The target is a bAvd-like domain-containing protein.

Target sequence: MAAAKHLPVYKVAYDLFGVVTGAVRNMPRDLKQIVGSRLANEAMEIVMLIFRANSAANKVPHLDDLLERLEVINLSLRLAHDMQLIGIKPYAAAIALTDQVGKQVGGWRKHSASSPAAPRSRP

Starting minibinder: MSEEEKFYKKLMKKFRKASKNKKGSDDALKKIFLEFFEHFQSPDGDEEINYSIFKKAYLDFVLD

All structures and outcomes here are model predictions, not measurements.

## Design 1

Does E48I/D64E improve on the starting binder, our first template?

No, a regression is predicted. Binder E48, on helix 3, forms a salt bridge with target R52, while isoleucine finds no lasting partner. Position 64 keeps its backbone hydrogen bond to target K32, so the lost charge pair is the likelier cause.

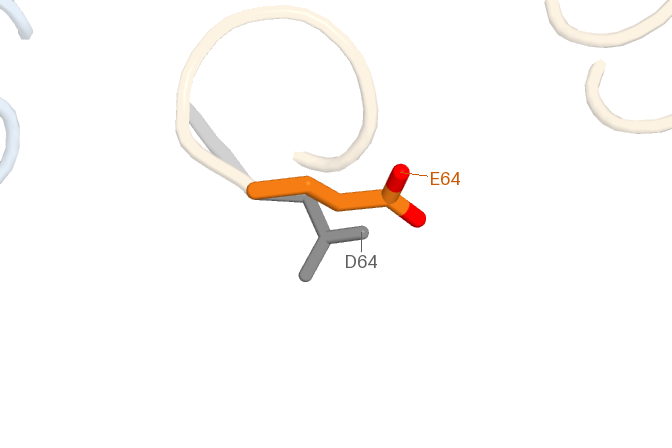
D64E, old side chain gray and new orange, with no target residues (blue in other close-ups) near enough to draw. The close-ups each come from a single predicted structure, whose polar contacts are dashed; the text follows the consensus of the predictions, so the two can differ.

## Design 2

Does S19V/S25W compromise binding?

Yes, predicted binding suffers. Binder position 19, on helix 1, only grazes target R25 either way. On helix 2, tryptophan trades serine's hydrogen bond to that arginine for packing on target G22, and binder D26 and L29 also lose hold of the arginine.

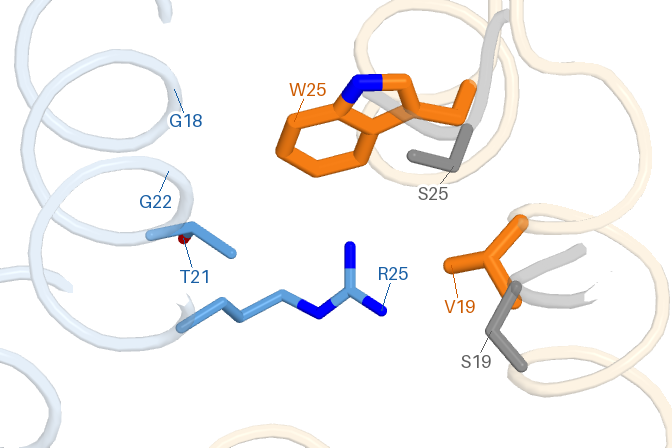
S19V/S25W with target G18, T21, G22 and R25.

## Design 3

Suppose F37Y/Y51A were present. Would this be a poorer binder?

Yes, a far poorer one in the model. Binder Y37 gains hydrogen bonds to target A4 and N54 but leaves V47. On helix 3, binder Y51 covers target M44, E45 and M48 and hydrogen-bonds to the first two; alanine reaches only M48. Either substitution could contribute.

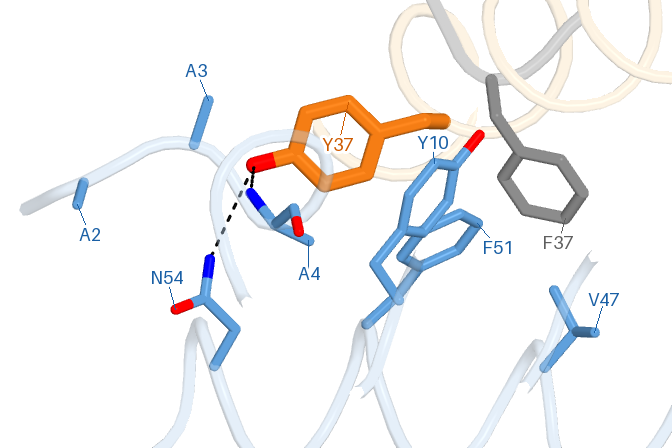
F37Y with target A3, A4, V47, F51 and N54.

## Design 4

Should Y51L go into affinity maturation?

No; it is predicted to undermine binding severely. Leucine touches target M48 and F51 but gives up the packing and hydrogen bonds at M44 and E45. Hydrophobicity alone apparently cannot replace tyrosine's reach and hydroxyl.

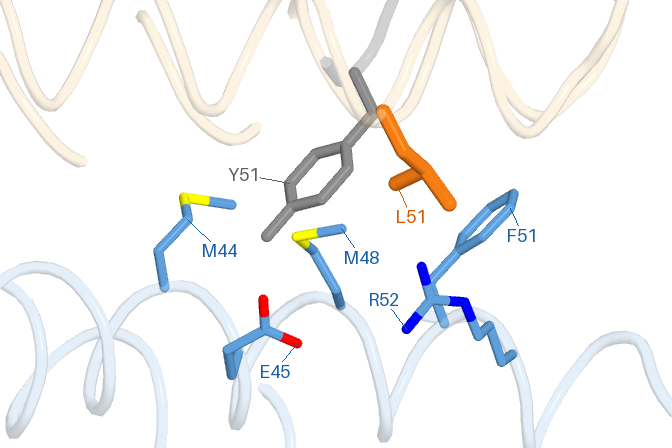
Y51L with target M44, E45, M48, F51 and R52.

## Design 5

Does P43Q/K55L bring stronger binding than the template's?

No, computed binding weakens sharply. Binder K55 hydrogen-bonds to target N41 and pairs with E45, neither of which leucine can do. In the binder's loop, glutamine loses proline's contacts with target M48, F51 and R52. The two effects cannot be separated here.

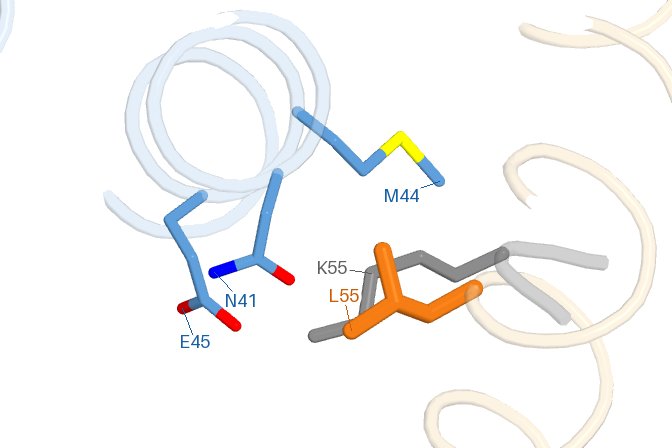
K55L with target N41, M44 and E45.

## Design 6

Does P43E represent an improvement in binding?

No, the model predicts a regression. Proline rests against target M48, F51 and R52. Glutamate could in principle pair with that arginine, but it settles on no target residue.

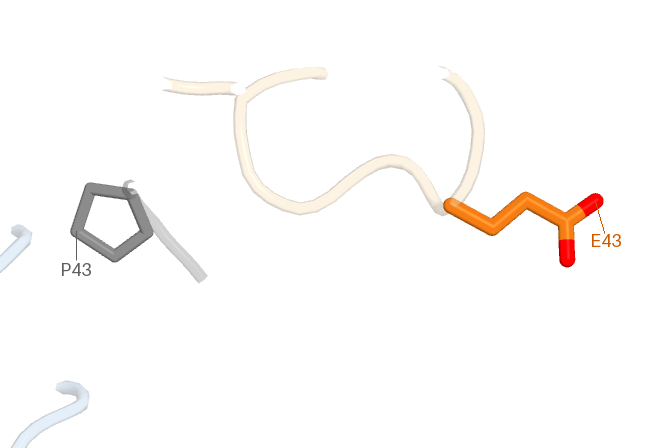
P43E, with the old binder laid onto the new pose and no target residue within drawing range.

## Design 7

Is binding compromised by L59E/L63V?

Yes, heavily, according to the prediction. Near the end of helix 3, glutamate loses leucine's packing on target A40 and puts a charge where a nonpolar side chain sat. Binder V63 still touches target K32, Q33 and S37, but the backbone hydrogen bond to Q33 disappears.

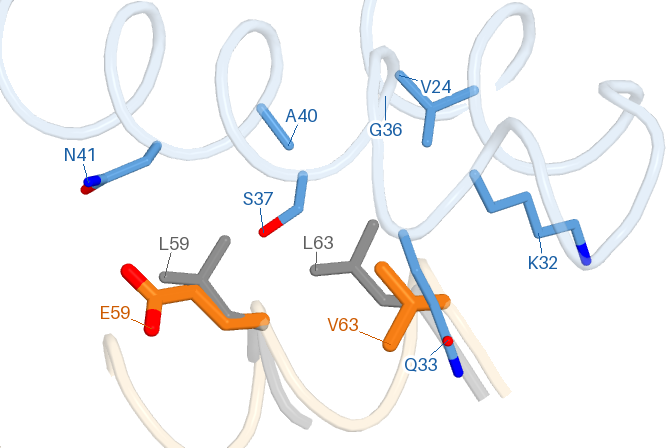
L59E/L63V with target K32, Q33, S37, A40 and N41.

## Design 8

Suppose the binder carried D26I/F33M. Would it bind more poorly?

No, it is predicted to bind better, and becomes the template. On helix 2, isoleucine exchanges a salt bridge with target R25 for packing on G18, T21 and G22, where the glycines plausibly leave room for a nonpolar side chain. Binder M33 keeps phenylalanine's contacts with target F17 and M44. Neither substitution can take sole credit.

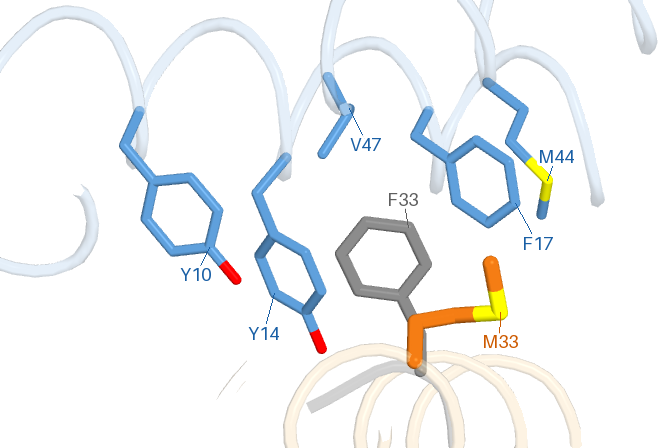
F33M with target Y10, Y14, F17, M44 and V47.

## Design 9

Does Y58F/L63K belong in affinity maturation?

No; it seems to damage modelled binding badly. Without its hydroxyl, the binder's ring at 58 cannot hydrogen-bond to target T21. Lysine at 63 loses the packing on target K32, perhaps through charge repulsion, and the backbone hydrogen bonds to target K32 (from binder V62) and Q33 vanish.

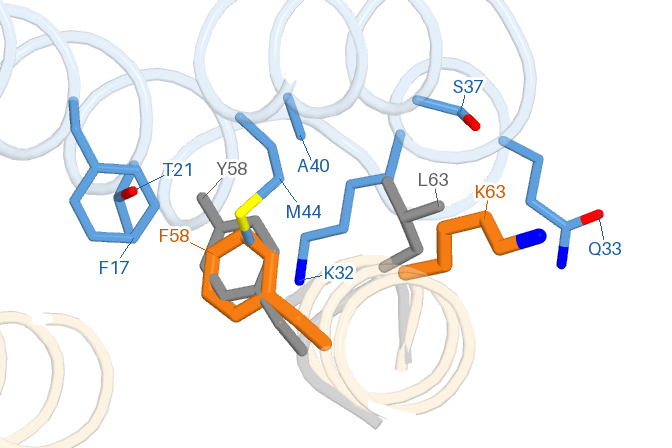
Y58F/L63K with target F17, T21, K32, Q33, S37 and M44.

## Design 10

Does L29F/L63A bind more strongly than the template?

No, predicted binding weakens. Binder position 29 shifts from target R25 to F17 and T21, while alanine at 63 only brushes target K32 and Q33. It is probably too short to secure the end of helix 3.

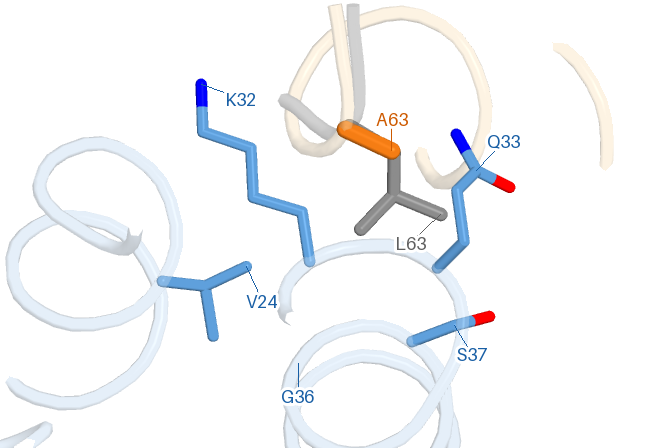
L63A with target V24, K32, Q33, G36 and S37.

## Design 11

Is the F40M/L63F variant an improvement?

No, it is a large computed regression. In the loop, methionine keeps target M48 but loses the aromatic contact with F51. Binder F63 spreads onto target V24 and G36 yet forfeits the backbone hydrogen bond to Q33. Broader contact need not mean a better fit.

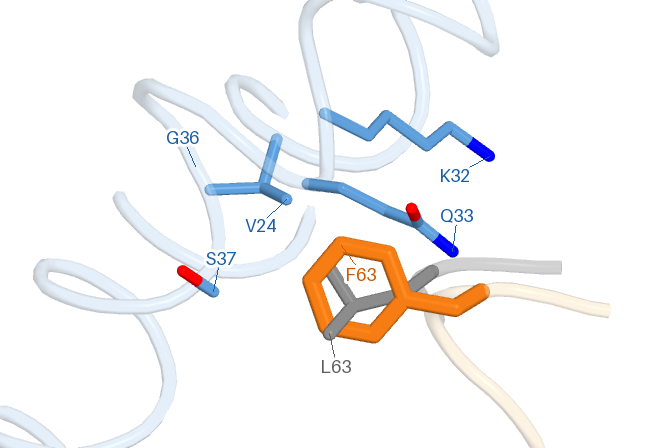
L63F with target V24, K32, Q33, G36 and S37.

## Design 12

Does L34A compromise binding?

It doesn't; it strengthens predicted binding and joins the template. On helix 2, leucine touches target Y10 and Y14, and alanine only Y14. The contacts do not explain the gain, though relief of crowding is possible.

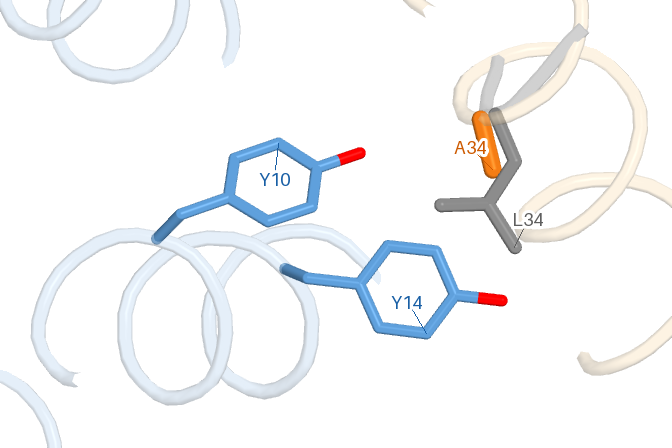
L34A with target Y10 and Y14.

## Design 13

Suppose Y58Q were present. Would the binder be poorer?

Yes, it is expected to be much poorer. Glutamine still meets target F17 and M44 but loses A40 and the hydrogen bond to T21. This site appears to need a rigid ring that both fills space and positions a polar tip.

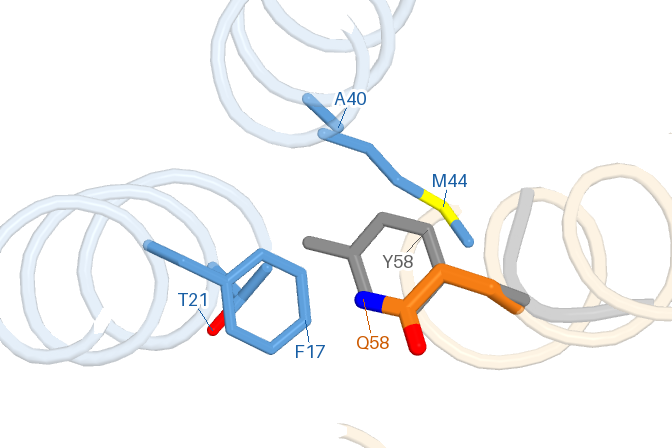
Y58Q with target F17, T21, A40 and M44.

## Design 14

Should I26S/K30R enter affinity maturation?

No; it seems to undermine binding in the model. Serine gives up isoleucine's snug fit against target G18, T21 and G22. Arginine preserves lysine's salt bridge to target D15 and contact with Y14, but leaves G18. Both thus uncover the glycine patch, a plausible cost.

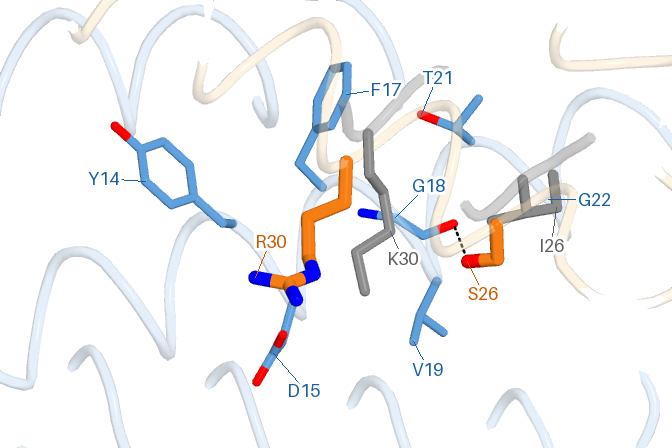
I26S/K30R with target Y14, D15, G18, T21 and G22.

## Design 15

Does P43F bring about stronger binding?

No; predicted binding roughly matches the template, which stays. Phenylalanine keeps none of proline's contacts with target M48, F51 and R52. Their loss alone therefore seems not to explain P43E, where charge or loop shape may matter.

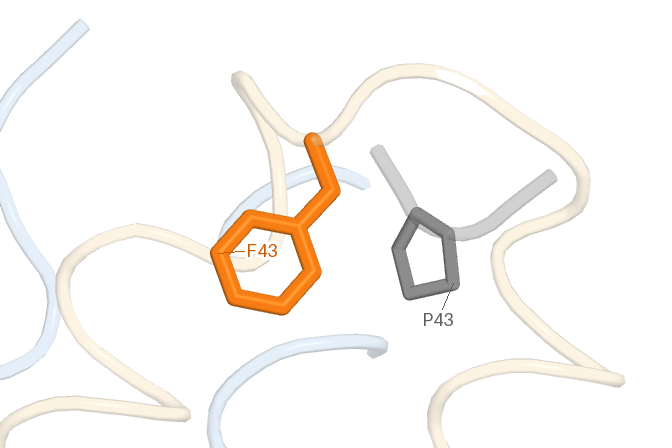
P43F, with the old binder laid onto the new pose and no target residue close enough to show.

## Design 16

Does S25E/K30Q represent an improvement in binding?

Yes, a predicted improvement, and it becomes the template. Glutamate turns serine's hydrogen bond with target R25 into a salt bridge. Glutamine surrenders the bridge to target D15, but hydrogen-bonds to the Y14 backbone and adds packing on F17. Either or both may help seat helix 2.

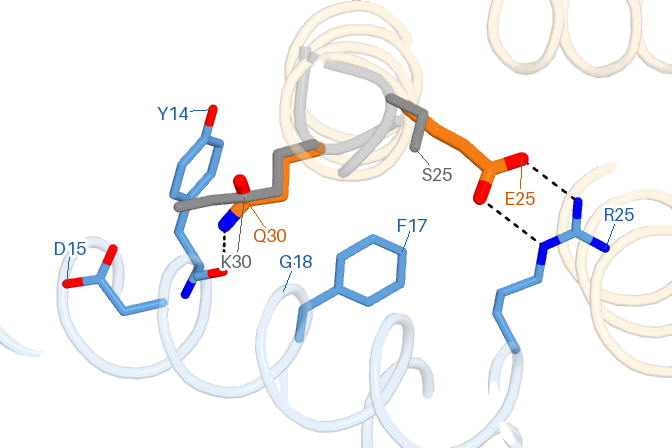
S25E/K30Q with target Y14, D15, F17, G18 and R25.

## Design 17

Would K31V/M33F compromise binding?

Yes, modelled binding declines. Binder position 31 hardly reaches target Y14 either way, and in this template both side chains at 33 touch target Y14, F17, M44 and V47. Flexible methionine may fit better, consistent with design 8, but valine is also a poor helix former.

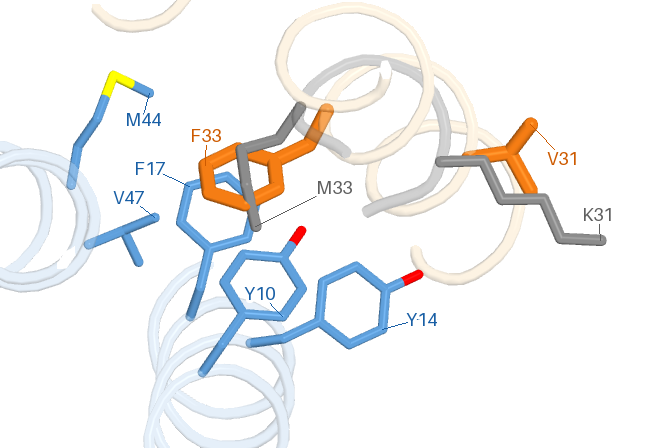
K31V/M33F with target Y10, Y14, F17, M44 and V47.

## Design 18

Suppose K31W/V62Q were introduced. Would binding be poorer?

Yes, far poorer by prediction. The variant cannot be placed reliably, so its contacts are unknown. In the template, binder K31 is peripheral, whereas V62 lies against target V24 and R25, so polar glutamine may disturb a nonpolar anchor.

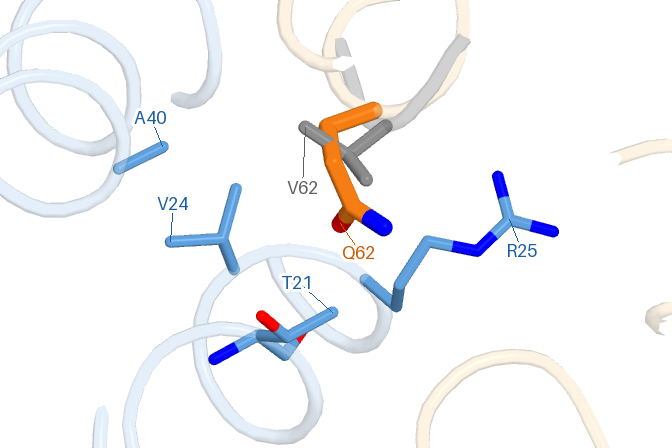
V62Q laid onto the earlier design's pose, with target T21, V24, R25 and A40.

## What the target favors

Design 16 is the best overall, carrying S25E/D26I/K30Q/F33M/L34A, all on helix 2. It is predicted to bind far better than the start, with a confidently modelled interface.

Final sequence: MSEEEKFYKKLMKKFRKASKNKKGEIDALQKIMAEFFEHFQSPDGDEEINYSIFKKAYLDFVLD

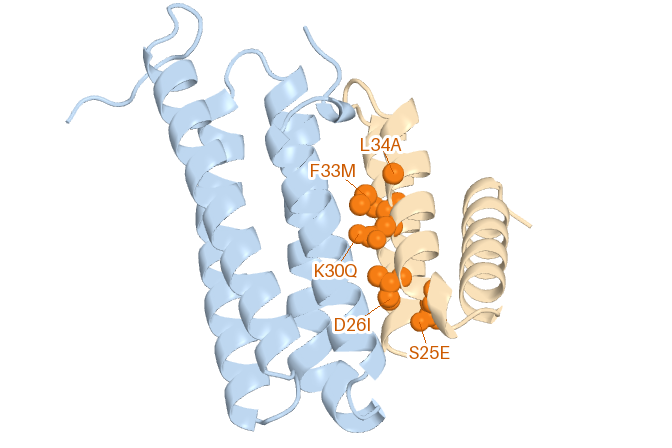
The final complex, target pale blue and binder pale orange, with substituted side chains as orange spheres.

On binder helix 3, the predictions favor tyrosines at 51 and 58, which pack around target M44 and hydrogen-bond to target E45 and T21, respectively. Single substitutions support both. Paired substitutions suggest keeping binder E48 and K55 opposite target R52 and E45, aliphatic side chains at 59, 62 and 63, and phenylalanines at 37 and 40.

On helix 2, they favor a small residue at 34 and, on evidence from pairs, an acid at 25 facing target R25, isoleucine at 26 over the glycine patch, glutamine at 30 and methionine at 33. They argue against replacing either tyrosine, putting glutamate at 43, or adding polarity to or resizing the nonpolar anchors at the end of helix 3.